# Redesigning a nanobody against the YhfW Rieske domain

The target is the Rieske domain of YhfW, a putative 2Fe-2S iron-sulfur protein from Bacillus subtilis.

Target sequence: KPDVQFEDISPGEGKAVTINGRRAGAFRDETGCLHLVDTTCTHLGCEVEWNDSEHTWDCPCHGSRFKPSGEVVEGPAIKPLKQIDLD

Starting nanobody (VHH, 126 residues): EVQLQASGGGLVQAGGSLRLSCAASGRTFSNYGMAWFRQAPGKEREFVTAISASGSSTSYTDSVKGRFTISRDNAKNTVYLEMNSLKPEDTAVYYCATIYNIRLSGGSDFYYIVYWGQGTQVTVSS

In silico complex, binder last:
Amino acid sequence: KPDVQFEDISPGEGKAVTINGRRAGAFRDETGCLHLVDTTCTHLGCEVEWNDSEHTWDCPCHGSRFKPSGEVVEGPAIKPLKQIDLD
Amino acid sequence: EVQLQASGGGLVQAGGSLRLSCAASGRTFSNYGMAWFRQAPGKEREFVTAISASGSSTSYTDSVKGRFTISRDNAKNTVYLEMNSLKPEDTAVYYCATIYNIRLSGGSDFYYIVYWGQGTQVTVSS
Repeated sequence: KPDVQFEDISPGEGKAVTINGRRAGAFRDETGCLHLVDTTCTHLGCEVEWNDSEHTWDCPCHGSRFKPSGEVVEGPAIKPLKQIDLD
Repeated sequence: EVQLQASGGGLVQAGGSLRLSCAASGRTFSNYGMAWFRQAPGKEREFVTAISASGSSTSYTDSVKGRFTISRDNAKNTVYLEMNSLKPEDTAVYYCATIYNIRLSGGSDFYYIVYWGQGTQVTVSS
């Protein structure tokens, strides 16, 4: 049973969540689909934070930025945010 | 918590039509995708059709394509299943469910069923 409550995430909104005891990010797009990412920055492992103004996941440590889907927008990270394991 | 109640079932002759409704209680109906499943006697519950939260995307199991249409009215917290050209093989208890449509990083999609509704019986006679 997931302990995450996705119903409170509005279209266009991202939120840090916990899925199966692991940190994660959830973004709801305009169709209602939830995009889930591991919030561990792929540079040095800091937790990324949702930037509501830019609609990005931002790493506070060295300024890496990622699309809601996890793709890199700005380095120094070069790999996308990892897929969450829902098993 | 969302409570779901399916209705509109009944007895109909082959070739006939029925319209099922699924009324939801609770807030945030418009944030859920919705799906219909059915369960025939002695068989496992099977997927029939789904609609995205916005209503912009639908999917259907092959055996109902062209005959069934899912739609939703988010202002009324209701999802509908229009069933045409009914066949005896469509006989089942029909259930609605709320789902999350989920996309994982890397492009994988799946559905997570959140709440099940109570079912409504559809019986198609030959």

Numbering is sequential along each chain and follows no antibody scheme. The site centers on the target strand G32 to L36, flanked by the N-terminal loop around F6 and E7 and the C-terminal stretch around Q83 and L86. The nanobody's CDR3 pairs with the strand through backbone hydrogen bonds, while CDR1 meets target E7 and R28, and CDR2 meets target T31.

All structures and binding outcomes here are computed, not measured. Each step changes the current lead, the best nanobody so far, beginning with the starting design.

## 1. Y112->F

Binder Y112, in CDR3, rests against target P2. The variant's predicted binding is judged worse than the current lead's, and the change is dropped. No reliable pose emerges. Only a hydroxyl is removed, so its polarity or bulk may matter, though the P2 contact does not show why.

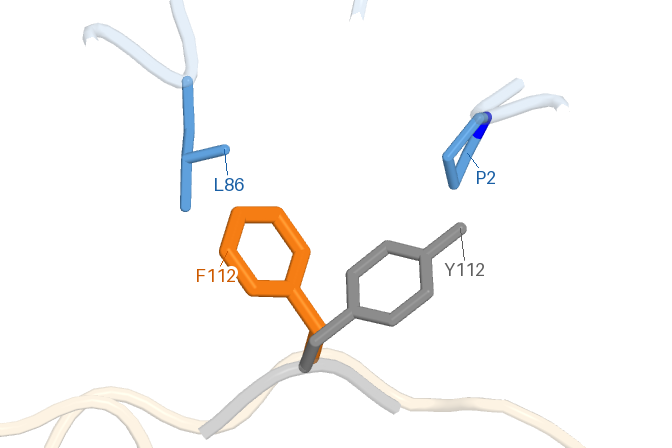
Y112->F laid onto the earlier pose near target P2 and L86, with the old side chain gray, the new one orange and target residues blue. These views use one predicted model apiece and draw its polar contacts as dashes; the text goes by what most predictions agree on, which may be fewer bonds.

## 2. Y32->N + Y100->N

Binder Y32, in CDR1, lies against target E7. Binder Y100, in CDR3, touches target F6 and L34 and hydrogen-bonds to the E7 backbone. Predicted binding with this pair worsens, and both tyrosines stay. The variant cannot be placed with confidence. Small amides probably replace the rings' packing poorly, but the two effects are not separated.

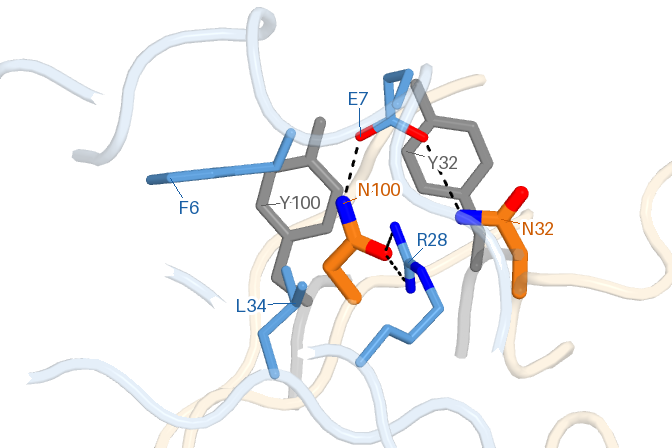
Y32->N + Y100->N with target F6, E7, R28 and L34.

## 3. F110->I

Binder F110, in CDR3, leans on target L86. According to the prediction, the variant binds about as well as the current lead, which is retained. I110 only grazes target D85. Binder R103 loses its backbone bond to target L36, and binder L104 leaves target L36 and Q83. These contacts and the aromatic ring appear dispensable here.

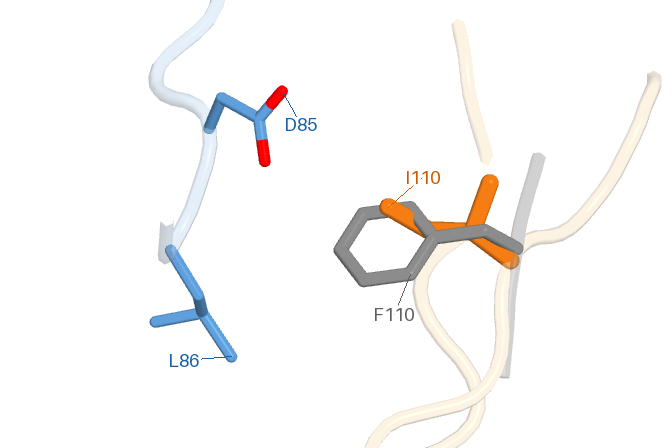
F110->I with target D85 and L86.

## 4. R103->H + F110->W

Binder R103, in CDR3, lies across target C33 and H35 and pairs with the backbone of L34 and L36. Binder F110 touches target L86. With both changes in place, predicted binding falls sharply, and neither is kept. There is no dependable pose. A rigid histidine may fit the strand less well than a long, flexible side chain, or tryptophan may crowd its neighbors.

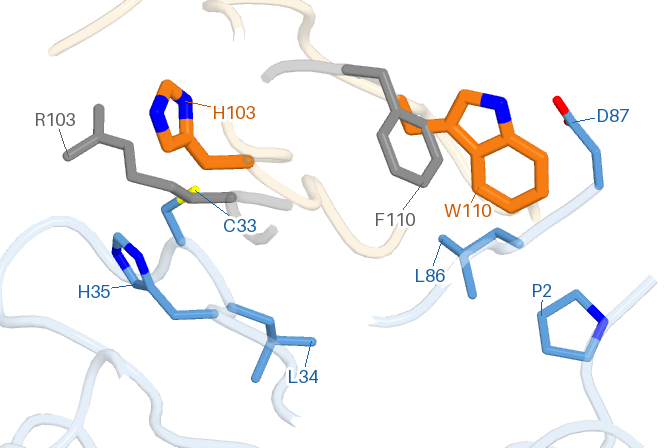
R103->H + F110->W with target P2, C33, L34, H35, L86 and D87.

## 5. G106->A + Y112->W

Binder G106, in CDR3, brushes target Q83, and binder Y112 contacts target P2. When both are changed, the computed verdict is essentially no difference, so the current lead stands. A106 makes no lasting contact, while W112 spreads over target P2, V4, F6 and L86. Binder S54, Y100 and I102 gain contacts, but R103 and L104 lose the same ones as in step 3. Wider hydrophobic coverage brings no evident net benefit.

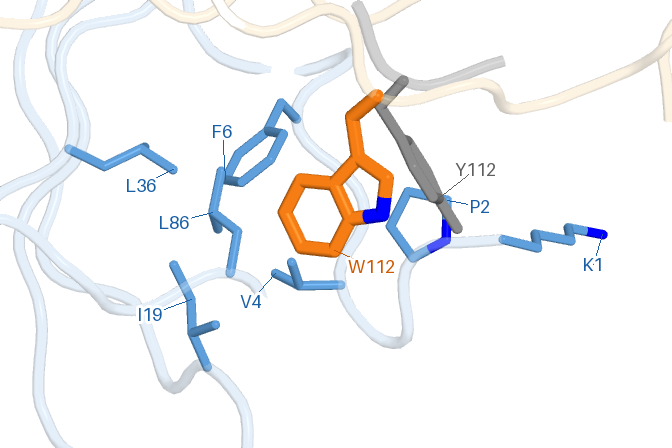
Y112->W with target residues including P2, V4, F6 and L86.

## 6. N101->R + I102->K

In CDR3, binder N101 touches target C33 and pairs with the L34 backbone, while binder I102 sits against target L36 and L86. The variant is predicted to associate far less readily than the current lead and is discarded. Its placement is uncertain. Putting a lysine charge between leucines is a plausible cost, though the arginine may contribute.

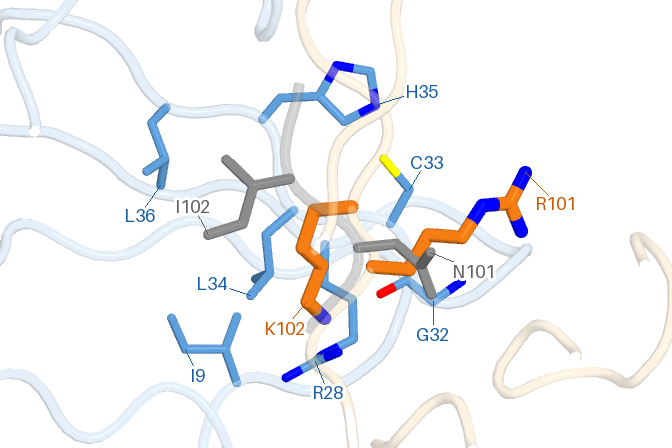
N101->R + I102->K laid onto the earlier pose, with target I9, R28 and G32 to L36.

## 7. Y100->A + R103->Y

Binder Y100 covers target F6 and L34, and binder R103 covers target C33 and H35. Predicted binding is judged far worse, and the pair is dropped. No trustworthy complex results. Alanine presumably leaves the hydrophobic patch bare, and a ring at 103 may add to the damage.

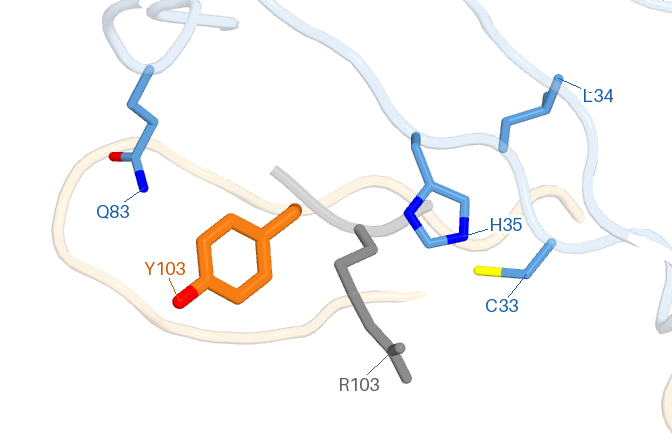
R103->Y laid onto the earlier pose, with target C33, L34, H35 and Q83.

## 8. S52->N

Binder S52, in CDR2, makes only glancing contact with target T31. Predicted binding with S52->N holds, and the current lead is unchanged. The nanobody adopts a different pose, in which N52 touches and hydrogen-bonds to target D87. That bond belongs to another arrangement, so it cannot be read as an addition to the existing interface.

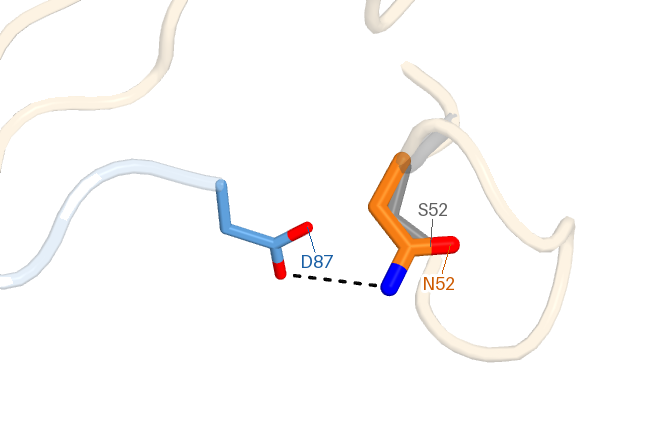
S52->N with target D87, the old binder laid onto the new pose.

## 9. Y100->V

Binder Y100 reaches target F6, L34 and the E7 backbone. According to the prediction, the valine variant binds far worse than the current lead, so tyrosine stays. No pose is well supported. This single change suggests that hydrophobicity alone is insufficient: valine lacks both the ring's reach and its hydrogen-bonding hydroxyl.

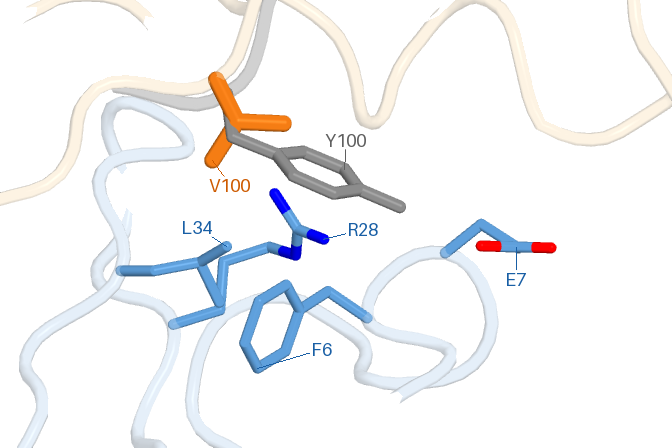
Y100->V laid onto the earlier pose, with target F6, E7, R28 and L34.

## 10. N31->D

Binder N31, in CDR1, hydrogen-bonds to the target E7 backbone. It also touches target R28 and bonds to it through its own backbone. With aspartate in place, predicted binding falls steeply, and the change is rejected. The pose is unresolved. Aspartate keeps the shape, so the likely costs are a lost amide donor and a negative charge near target E7.

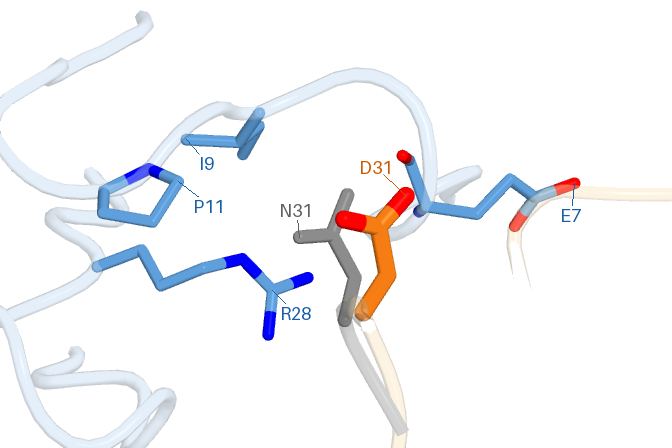
N31->D laid onto the earlier pose, with target E7, I9, P11 and R28.

## 11. Y32->R

Binder Y32 rests on target E7. If arginine is introduced, the computed verdict is severe impairment, and Y32 stays. No credible pose shows a salt bridge to the glutamate. The flat ring may provide packing or loop support that an opposite charge cannot replace.

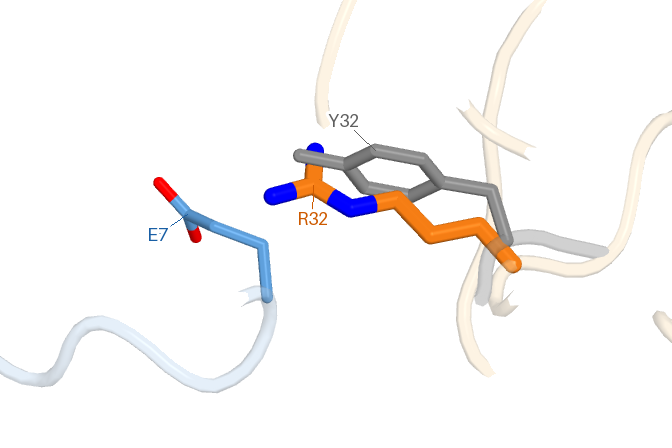
Y32->R laid onto the earlier pose, with target E7.

## 12. N31->G + Y112->R

Binder N31 engages target E7 and R28, and binder Y112 meets target P2. The variant is expected to associate much less readily and is set aside. Its position on the target is unclear. Glycine removes the amide and may loosen CDR1, while arginine brings charge to a largely nonpolar patch. Either could be responsible.

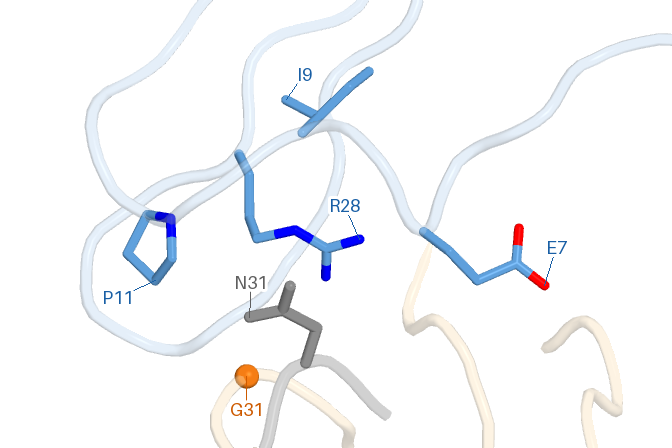
N31->G with target E7, I9, P11 and R28.

## 13. N101->I

Binder N101 touches target C33 and pairs with the L34 backbone. The variant's predicted binding is judged better, and it becomes the current lead.

I101 keeps both interactions. Binder R103 gains a salt bridge to target D29, and binder S54 and S105 gain hydrogen bonds to the target T31 backbone and Q83, respectively. The R103 and L104 contacts lost in step 3 disappear again. Isoleucine is nonpolar and beta-branched, so it probably suits both the cysteine surface and the extended backbone needed for strand pairing.

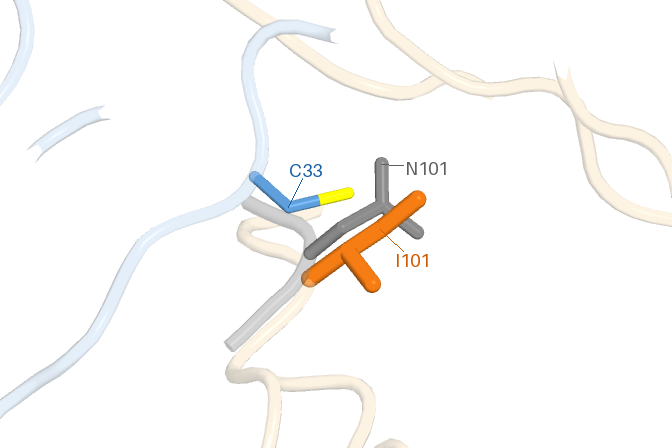
N101->I with target C33.

## 14. A53->F + Y112->H

In the new lead, binder A53 in CDR2 touches target G32, and binder Y112 touches target K1, P2 and L86. Predicted binding with this pair worsens, and neither change is kept.

The pose shifts, with F53 on target P11, T31 and G32, and H112 on target V4 and F6. New contacts form with target D8 and R28, but binder T28 leaves target E7, and binder N31 and S54 lose bonds to the target E7 and T31 backbones. The bulky phenylalanine may push the loops out of place, although its effect is not isolated.

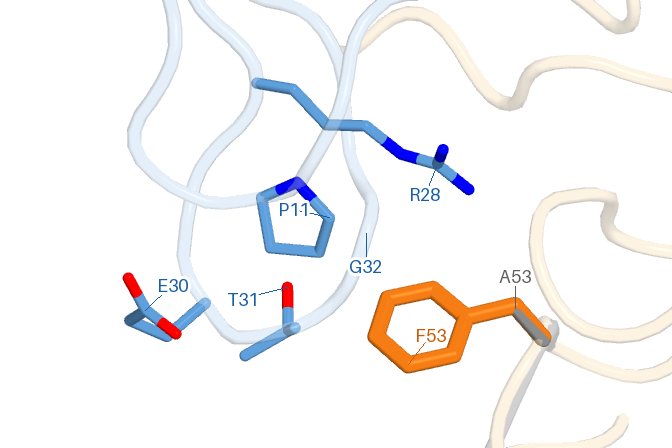
A53->F with target P11, R28, E30, T31 and G32, the old binder laid onto the new pose.

## 15. Y32->R

With I101 present, binder Y32 both touches and hydrogen-bonds to target E7. According to the prediction, the arginine variant binds worse than the current lead, and it is dropped. The nanobody sits differently, and R32 finds no consistent partner. As in step 11, a nearby glutamate seems insufficient to make arginine useful.

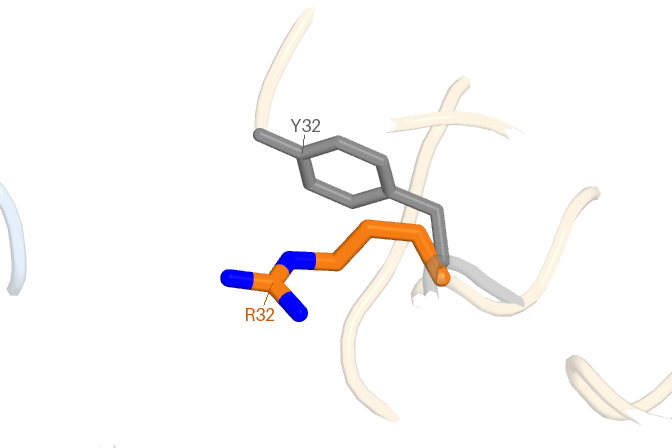
Y32->R, the old binder laid onto the new pose, with no target residue close enough to draw.

## 16. R103->K + S105->R

Binder R103 forms a salt bridge with target D29, lies on C33 and H35, and pairs with L34. Binder S105, also in CDR3, hydrogen-bonds to target Q83 through side chain and backbone. With both changes in place, predicted binding rises, and they join I101 in the current lead.

K103 keeps the packing and strand pairing without the salt bridge. R105 retains the backbone bond to target Q83, lies against E71, P80 and Q83, and hydrogen-bonds to the S69 and L81 backbones. Binder L104 regains target Q83. Arginine's reach and its ability to donate to backbone carbonyls plausibly help, but neither change is tested alone.

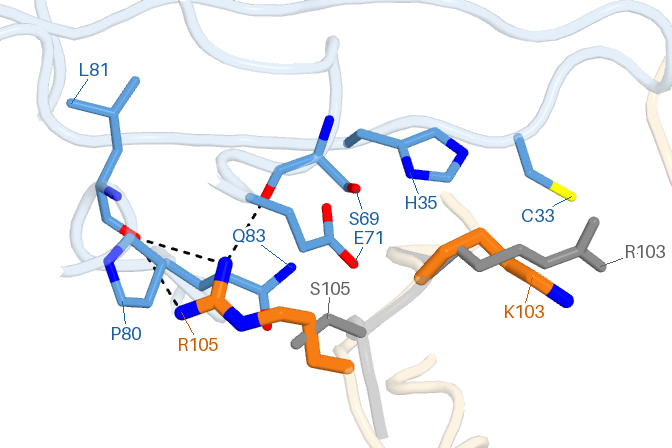
R103->K + S105->R with target C33, H35, S69, E71, P80, L81 and Q83.

## 17. K103->H + F110->D

Binder K103 spans target C33 and H35, and binder F110 now covers target D85, L86 and D87. If both are replaced, the computed verdict is impairment, so the current lead stands.

H103 keeps target H35 and the L34 backbone bond but loses C33. D110 sits close to the like-charged target D85. Binder V114 picks up target P2, while binder N31 and L104 lose packing against target E7 and D85, respectively. Charge repulsion and reduced strand coverage may both contribute.

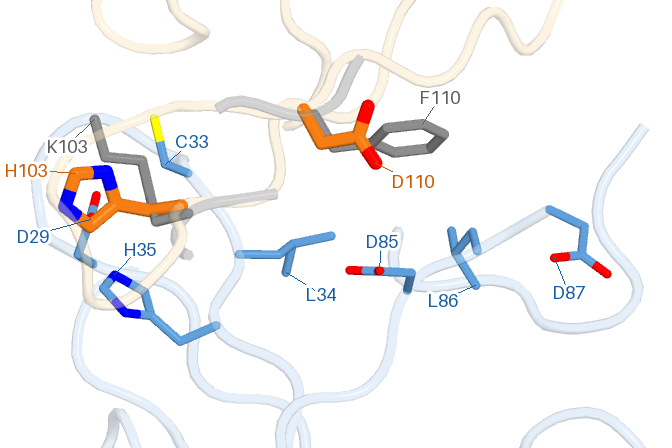
K103->H + F110->D with target D29, C33 to H35, and D85 to D87.

## 18. S52->N

Binder S52 now touches target T31 and hydrogen-bonds to its backbone. The variant is predicted to associate about as readily as the current lead, and serine stays. N52 merely skims target T31 and C33, and binder N31 and I102 lose packing against target E7 and L34, respectively. The serine's hydrogen bond therefore seems to contribute little.

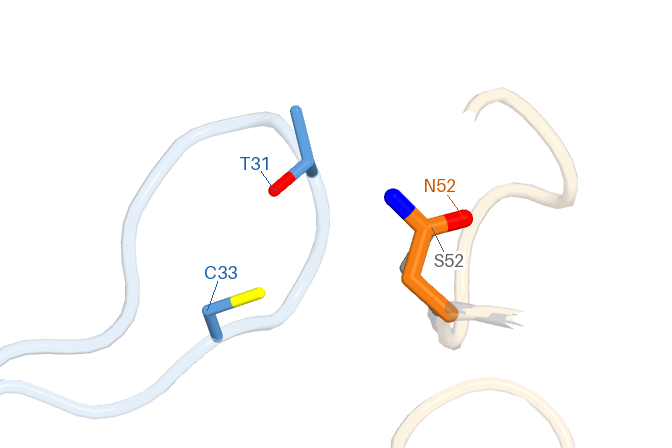
S52->N with target T31 and C33.

## Final design

The best design comes from step 16 and carries N101->I + R103->K + S105->R. It is predicted to bind far better than the start, with moderate confidence in the modelled interface.

Final sequence: EVQLQASGGGLVQAGGSLRLSCAASGRTFSNYGMAWFRQAPGKEREFVTAISASGSSTSYTDSVKGRFTISRDNAKNTVYLEMNSLKPEDTAVYYCATIYIIKLRGGSDFYYIVYWGQGTQVTVSS

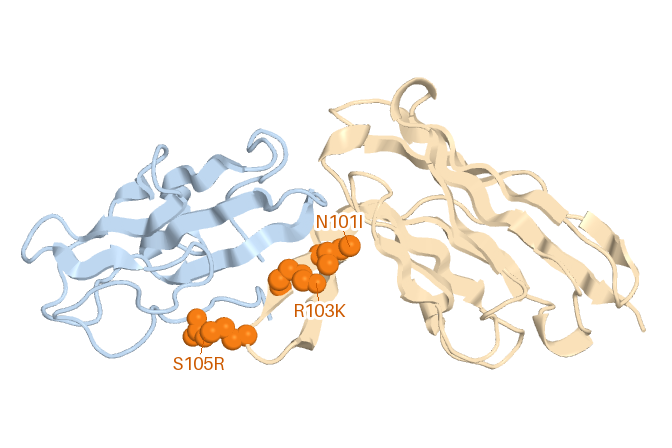
The final complex, with the target pale blue, the binder pale orange and the side chains changed by N101->I + R103->K + S105->R as orange spheres.

## What this target wants from a binder

The predictions favor a CDR3 that pairs with the target backbone at L34 and covers the surface around it. That means tyrosine at binder position 100 over target F6 and L34, a nonpolar, beta-branched residue at 101 against target C33, and a hydrophobic residue at 102 among the target's leucines. Lysine at 103 and arginine at 105 are favored as a pair, one lying along the strand and the other reaching the target S69 and L81 backbones.

Around this core, the predictions favor asparagine at binder position 31, tyrosine at 32 and a large aromatic with a polar group at 112. Position 52 tolerates serine or asparagine, and 110 tolerates phenylalanine or isoleucine.

They disfavor a smaller residue at 100, aspartate at 31, arginine at 32 and phenylalanine at 112. Paired changes also warn, less conclusively, against charge at 101 and 102, rings at 103, bulk at 53 and an acid at 110 beside the target's acidic tail.